The target is a DUF3256 family protein from Flavobacteriaceae, possibly a single domain of it: MKRKLIILLIVLSNLPSFSQTIADFFITVPDSSMMSLSKEKRKQILRYSSDNLTKKDAYKDLRDSKNLYAFDIFDKKNGYLRMIGAFEGQVQMCYWNLKNGNKLIAIYIEGCGPVCYIEQFDFYEYDGVKFNPINWKSIIPEIYNDFLGADYKKKLKTLKEQDILATLLFELPRNGKNIIGKWGNEDSQKVYRNFSIGDRMNLKWNDGSFLKGNIYWKK

The starting design was a 65-residue minibinder: MIKIVEQDGLKVIKKIFKIKDGEDFVHIRISLFILPTGKATLYITITTYKDGKMTIETYEKYLEN

In silico complex, binder last:
């Protein structure tokens, strides 16, 4: 009896732990964070992906599949995806491992027209059972004015007077842990650059929140 | 449903129409972009899936003050 109990305890202590991947989170995050797609629709989109897809003609997949969306990047190894489709814009998704053993999951939806903007930016802390929402403004600092430097009040006034719109956008990490803040617009003359001290900022990972890094110019 | 997004002095007002006929569908996304000065751009994306083919068409009109 004691030996059978010890064997049972050893077996129970060694039950396999199933690792979840970016594909699992793509299916299981709340519908409201994933373009209101059902679980079944998300599985259909995944059917057209391959592991560690670096770039693909996603519009070919859209034409062939009846799916509204397709991945142009699907990186299971690094826990990152980028999805495009039947709208002007993109969806990015990734996750981080928290020191407490939970996951922080980000879903970033960028919409575009004459300019691009943040349509939706959702974070969840996932404990293996429940997706607990986190307001992105509680973990990402306000950085818009930092791109304008010390004279930002004057520059904000001039931007408005000259009808120059610059927006703040984000890039989720495919490699590493840092989010990139991006400041500017799609103006081909890049007039917005006359007002800023840079157009990129690294937001440094800090176990579930992000710290301001240096502002720089994209090369 | 009408969705409104405000960011950095930009206001975007959106509505999506979904029309289905069996496996065929049309998604019409209508977006009104309003700049801080009040100037506006109408932006329409029409996604059509018919007879196993998908097309995406975009229309843009600047609205005069």

The binder laid its β-strands across a site made largely of target loops and strands. Gly113, Pro114, Val115 and Tyr117 of the target formed a mostly nonpolar patch with Leu165, while its Lys66, Glu88, Glu119 and Asp163 offered charges, and its Ile118 and Leu168 offered backbone hydrogen bonds. All structures and binding outcomes described here were computed, not measured.

## Variant 1

Mutating binder Gln7 to Phe gave a design that ranked far worse than the start. The glutamine, on strand 1, had hydrogen-bonded to the backbone of target Ile118 and Leu168. A phenyl ring cannot make those bonds, a likely reason for the drop, although the variant could not be placed reliably on the target.

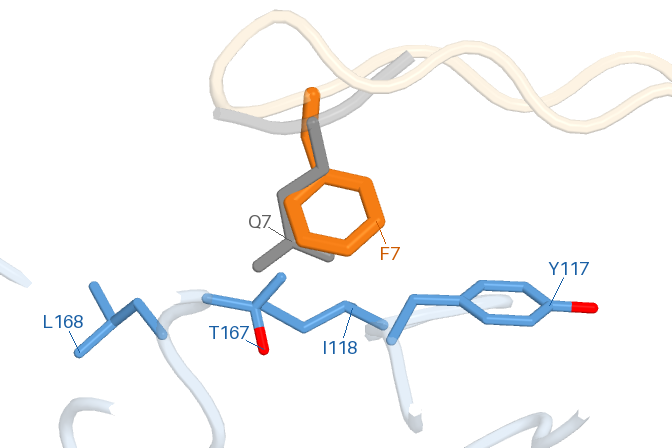
Binder Gln7 to Phe near target Ile118 and Leu168, with the old side chain gray, the new one orange and target residues blue. Dashes in these pictures mark polar contacts in a single prediction; only those that persist from model to model count as bonds in the text.

## Variant 2

Binder Glu23 to Gln ranked about the same, and the start remained the current lead. This loop residue gave up its salt bridge to target Lys66 and found no lasting replacement, suggesting that the charge pair was worth little.

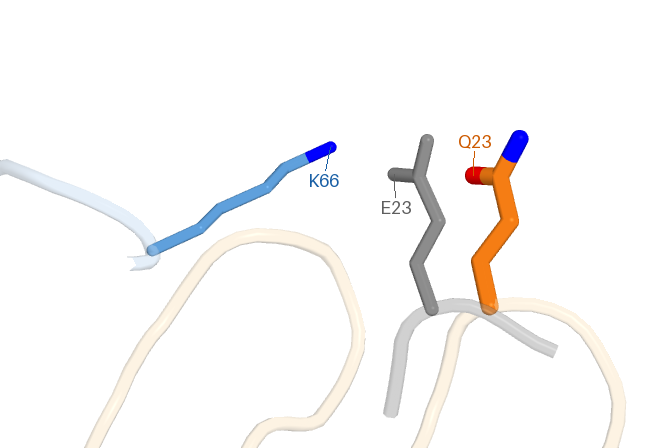
Binder Glu23 to Gln beside target Lys66.

## Variant 3

Together, binder Phe33 to Leu and Lys39 to Phe ranked worse. Phe33, on strand 3, had covered target Gly113, Pro114, Val115 and Tyr117, while Lys39, on strand 4, had paired with target Asp163. No dependable pose emerged, and either the lost ring or the lost charge could have been responsible.

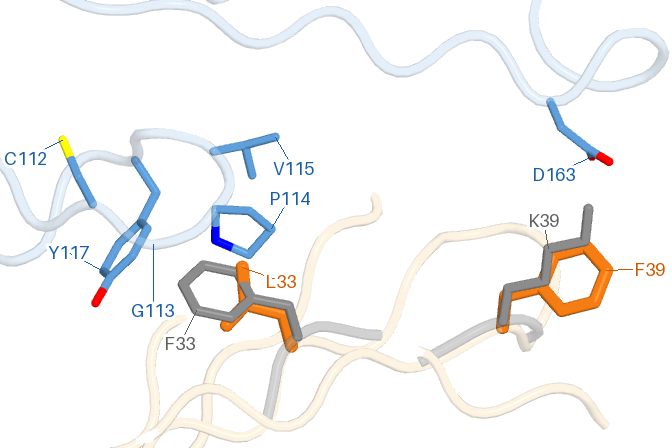
Binder Phe33 to Leu and Lys39 to Phe, with target Pro114, Tyr117 and Asp163.

## Variant 4

Changing binder Thr58 to Lys left the ranking essentially unchanged, and the mutation was not kept. The threonine on strand 5 had only grazed target Glu88, whereas lysine lay against it and formed a salt bridge. Such pairs often barely repay the cost of shedding water, which may have been the case here.

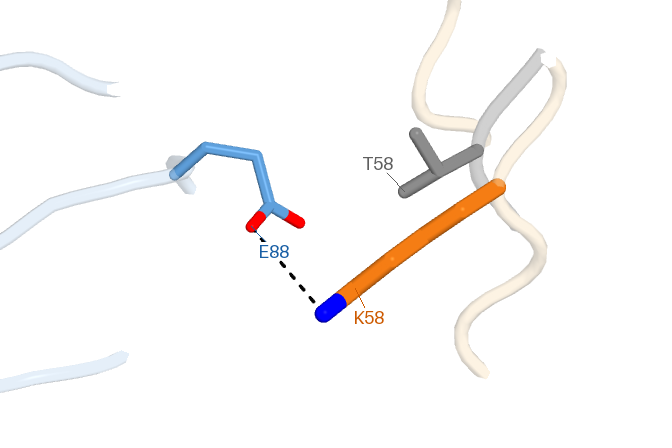
Binder Thr58 to Lys beside target Glu88.

## Variant 5

With binder Glu23 to Ala and Thr37 to Ile, the design ranked far worse. Its placement was uncertain, but the new loop side chains could supply neither Glu23's salt bridge to target Lys66 nor Thr37's hydrogen bond to target Asp163. Variant 2 casts some suspicion on position 37, though alanine at 23 may have had its own cost.

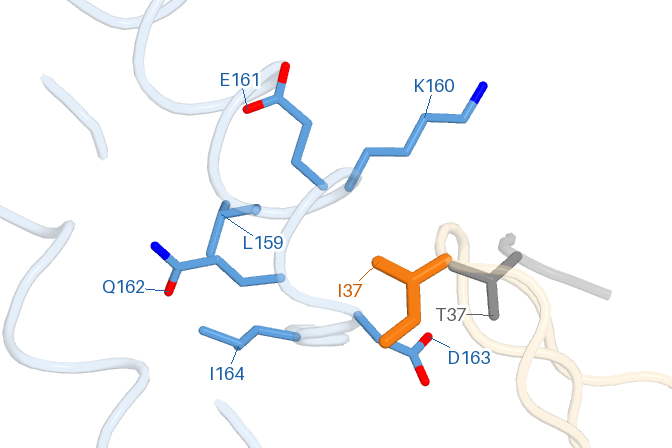
Binder Thr37 to Ile, laid onto the earlier design's pose, near target Glu161 and Asp163.

## Variant 6

On its own, binder Glu23 to Val ranked worse. Valine cannot pair with target Lys66, but neither could the tolerated glutamine. Perhaps a branched, nonpolar residue suited the binder's loop poorly; there was no trustworthy pose to check this against.

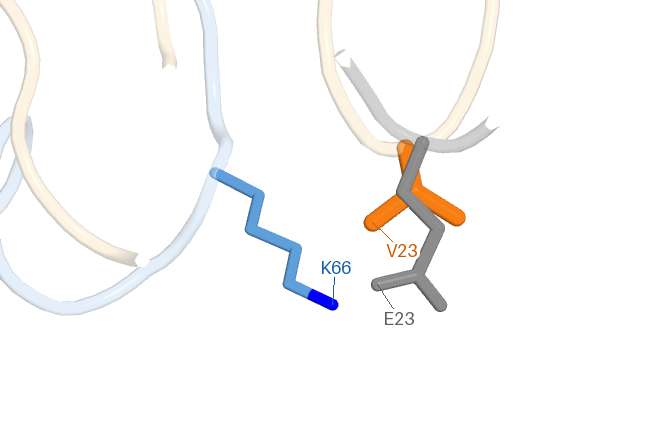
Binder Glu23 to Val, overlaid on the earlier design's pose, near target Lys66.

## Variant 7

Binder Lys14 to Thr with Ile16 to Asp ranked far better and became the current lead. Both sit on strand 2. Lys14 had formed a salt bridge with target Glu119, whereas threonine merely brushed target Tyr117, and position 16 made no persistent contact before or after.

Elsewhere, binder Arg29 gained a hydrogen bond to target Tyr117, and binder Val5 and Phe33 settled against target Glu119 and Cys112, respectively. Binder Lys3 and Arg29 already paired with Glu119, so removing Lys14 may have eased a crowding of positive charge, but neither mutation was tested alone.

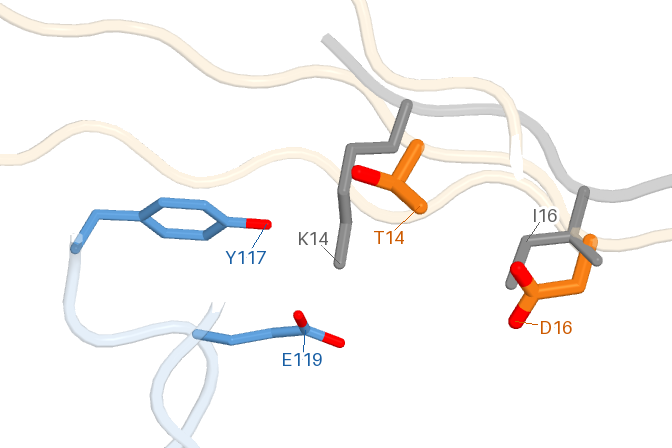
Binder Lys14 to Thr and Ile16 to Asp, with target Tyr117 and Glu119.

## Variant 8

Binder Lys3 to Tyr and Val12 to Leu ranked far worse than the current lead. Lys3 had made a salt bridge to target Glu119 and a hydrogen bond to target Gln120, and Val12 had rested on target Tyr117. Lost charge or added bulk could explain the result, but the variant's binding mode was unresolved.

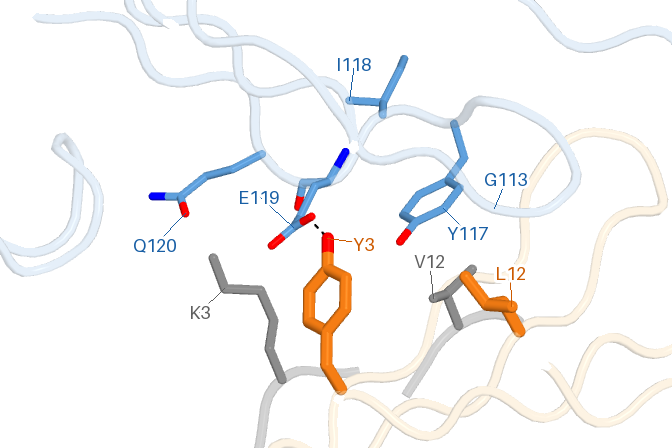
Binder Lys3 to Tyr and Val12 to Leu, with target Tyr117, Glu119 and Gln120.

## Variant 9

The mutation of binder Leu10 to Trp ranked far worse. From strand 2, the leucine had nestled among target Val115, Tyr117 and Leu165. The indole was probably too large for that space, though no convincing pose was obtained to show it.

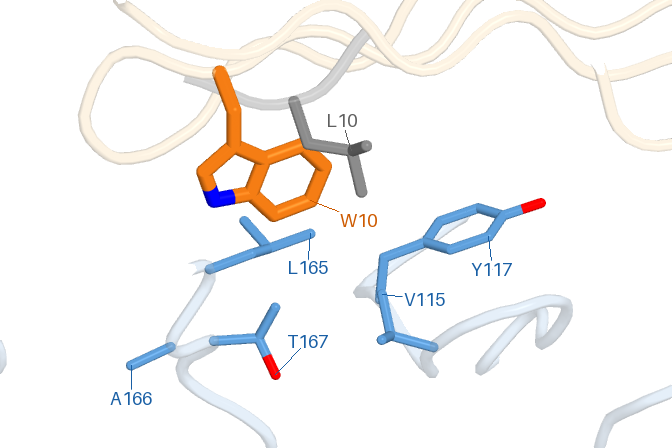
Binder Leu10 to Trp among target Val115, Tyr117 and Leu165.

## Variant 10

Taking binder Tyr49 to Gln made the design rank worse. The tyrosine, on strand 4, had lain against target Lys66. Glutamine kept that contact and added a hydrogen bond to the lysine's backbone, but binder Leu10 and Arg29 both lost touch with target Tyr117. The new bond apparently did not compensate for the ring and these wider losses.

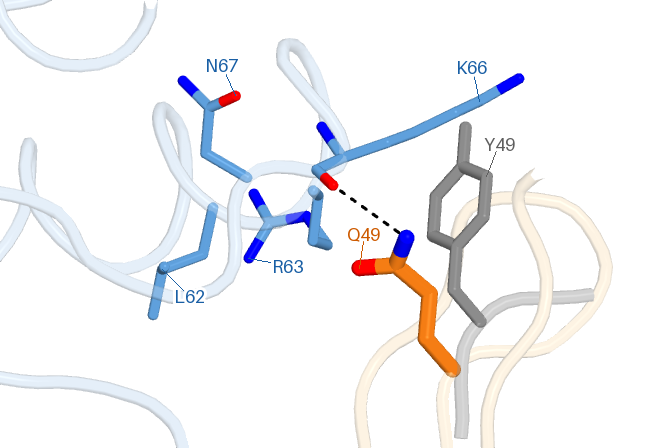
Binder Tyr49 to Gln near target Arg63 and Lys66.

## Variant 11

The pairing of binder Asp8 to Phe and Tyr49 to Trp ranked worse. Phe8 still touched target Tyr144 and Thr167, and Trp49 reached target Arg63 as well as Lys66. However, the backbone of target Leu168 lost its hydrogen bonds from binder positions 8 and 7, which may have outweighed the extra packing.

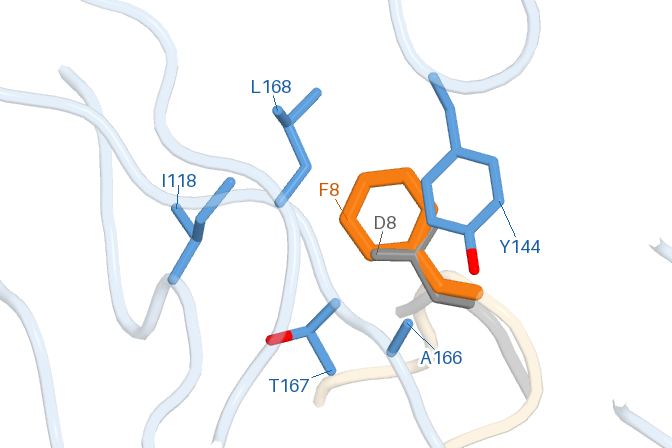
Binder Asp8 to Phe near target Tyr144, Thr167 and Leu168.

## Variant 12

Binder Tyr49 to Asp ranked worse. Despite its complementary charge, the short aspartate hardly reached target Lys66, and binder Glu23 lost its salt bridge there too. Taken with variant 10, this suggests that a broad ring suited the lysine's aliphatic stem better than a smaller polar group.

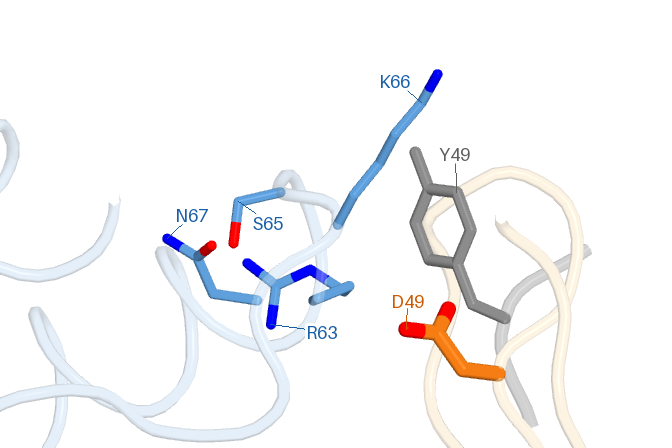
Binder Tyr49 to Asp near target Lys66 and Asn67.

## Variant 13

A variant carrying binder Arg29 to Gln and Ile56 to Val ranked far worse. From strand 3, the arginine had engaged target Phe87 by packing, Tyr117 by a hydrogen bond and Glu119 by a salt bridge; glutamine only skimmed target Phe87 and Glu88. On strand 5, valine lost the isoleucine's contact with target Tyr59. The arginine looks the greater loss, but the effects were not separated.

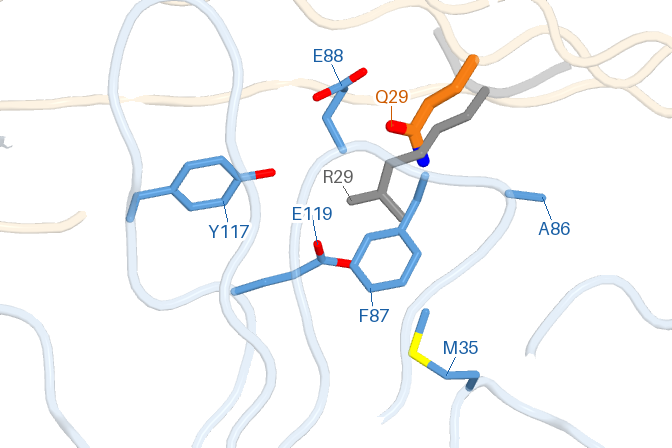
Binder Arg29 to Gln with target Phe87, Tyr117 and Glu119.

## Variant 14

Binder Thr41 to Ile ranked better and took over as the current lead. Both side chains, on strand 4, met target Pro114, but the wholly nonpolar isoleucine was plausibly a better match for the proline ring. Binder Leu35 also gained contact with target Asp163 and Leu165, while binder Leu10 and Arg29 let go of target Tyr117, so the effect may not have been purely local.

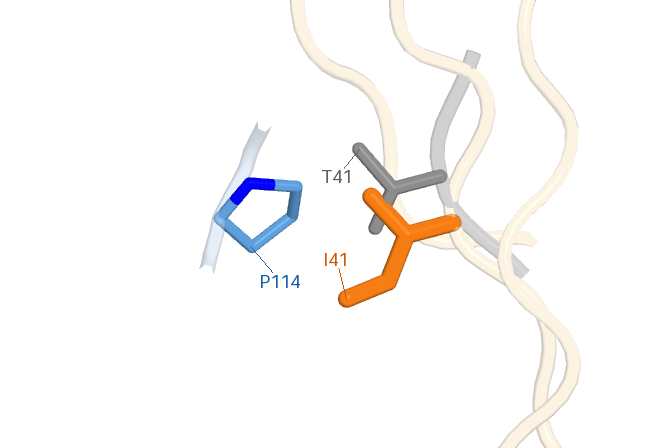
Binder Thr41 to Ile beside target Pro114.

## Variant 15

Adding binder Lys18 to Thr and Leu35 to Phe gave a design that ranked better, and both were carried forward. Threonine removed a positive charge on strand 2 that had sat close to target Lys41. On strand 3, Leu35 had touched target Asp163 and Leu165, whereas phenylalanine spanned target Pro114, Val115 and Leu165. Less repulsion, fuller coverage of the nonpolar patch, or both could account for the gain.

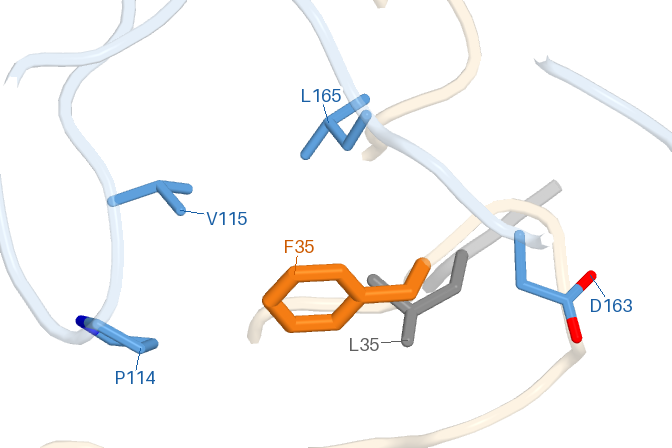
Binder Leu35 to Phe with target Pro114, Val115, Asp163 and Leu165.

## Variant 16

Binder Glu23 to Asp combined with Phe35 to Lys ranked worse than the current lead. Aspartate preserved the salt bridge to target Lys66. Lysine paired with target Asp163 but abandoned the ring's contacts with target Pro114, Val115 and Leu165. That exchange seems the likelier cause, although it was not tested alone.

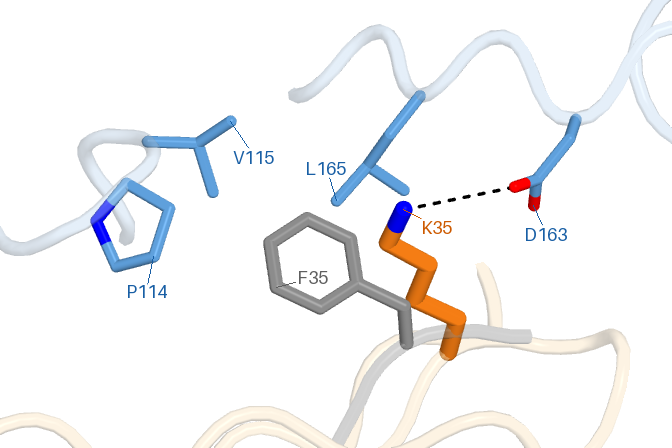
Binder Phe35 to Lys with target Pro114, Val115, Asp163 and Leu165.

## Variant 17

Mutating binder Phe33 to Thr and Ile56 to Asn left the design ranking far worse. Where the ring had stretched from target Gly113 to Tyr117, threonine made only glancing contact with Gly113 and Pro114. Asparagine, meanwhile, lost the hold on target Tyr59. Both mutations removed hydrophobic packing, and both may have contributed.

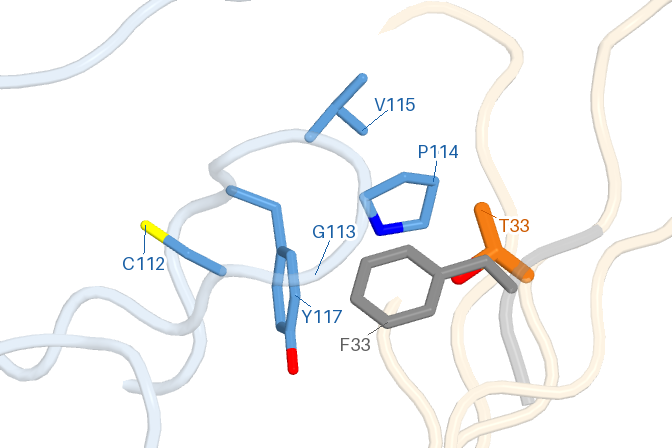
Binder Phe33 to Thr near target Gly113, Pro114, Val115 and Tyr117.

## Variant 18

Binder Phe33 to Gln with Phe35 to Asn ranked worse. Glutamine hydrogen-bonded to the backbone of target Gly113 and Val115 but no longer covered Pro114 or Tyr117, and asparagine scarcely reached target Asp163 and Leu165. The new polar bonds seemingly could not replace the aromatic rings on this patch.

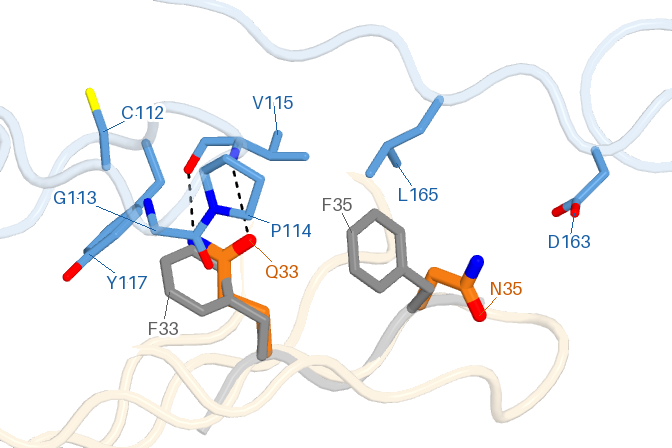
Binder Phe33 to Gln and Phe35 to Asn, with target Gly113, Val115, Asp163 and Leu165.

## The final design

The best design overall was variant 15, which ranked far better than the start and had a confidently predicted interface. It carried the binder mutations Lys14 to Thr, Ile16 to Asp, Lys18 to Thr, Leu35 to Phe and Thr41 to Ile.

Its sequence was: MIKIVEQDGLKVITKDFTIKDGEDFVHIRISLFIFPTGKAILYITITTYKDGKMTIETYEKYLEN

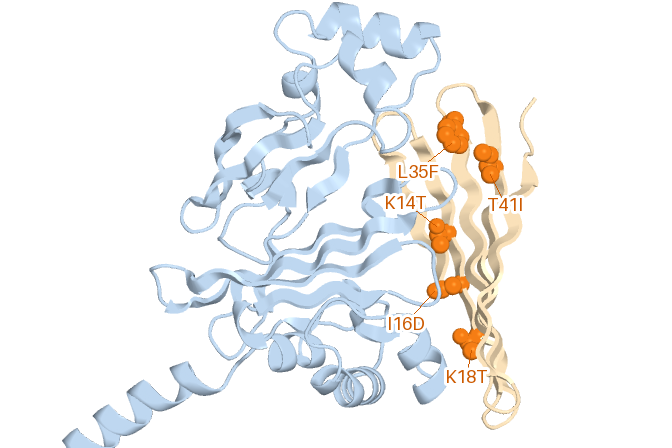
The whole final complex, with the target pale blue, the binder pale orange and side chains that differ from the start as orange spheres.

## What this target wants

The predictions favor hydrophobic cover over target Pro114, Val115, Tyr117 and Leu165, supplied by aromatic rings at binder positions 33 and 35, isoleucine at 41, and modest aliphatic side chains at 10 and 12. Elsewhere, they favor binder Tyr49 against target Lys66 and, less certainly, binder Ile56 against target Tyr59.

Among polar contacts, they favor binder Gln7 and Asp8 bonding to the target backbone, and the long cations of binder Lys3 and Arg29 reaching target Glu119. Designs with threonine instead of lysine at binder positions 14 and 18 ranked better, though each change came with a partner, Asp16 and Phe35 respectively.

The predictions argue against bulky aromatics at binder positions 7 and 10, valine at 23, and smaller polar or charged replacements for the rings at 33, 35 and 49. An added salt bridge or hydrogen bond was no guarantee of stronger predicted binding, least of all when it displaced nonpolar packing.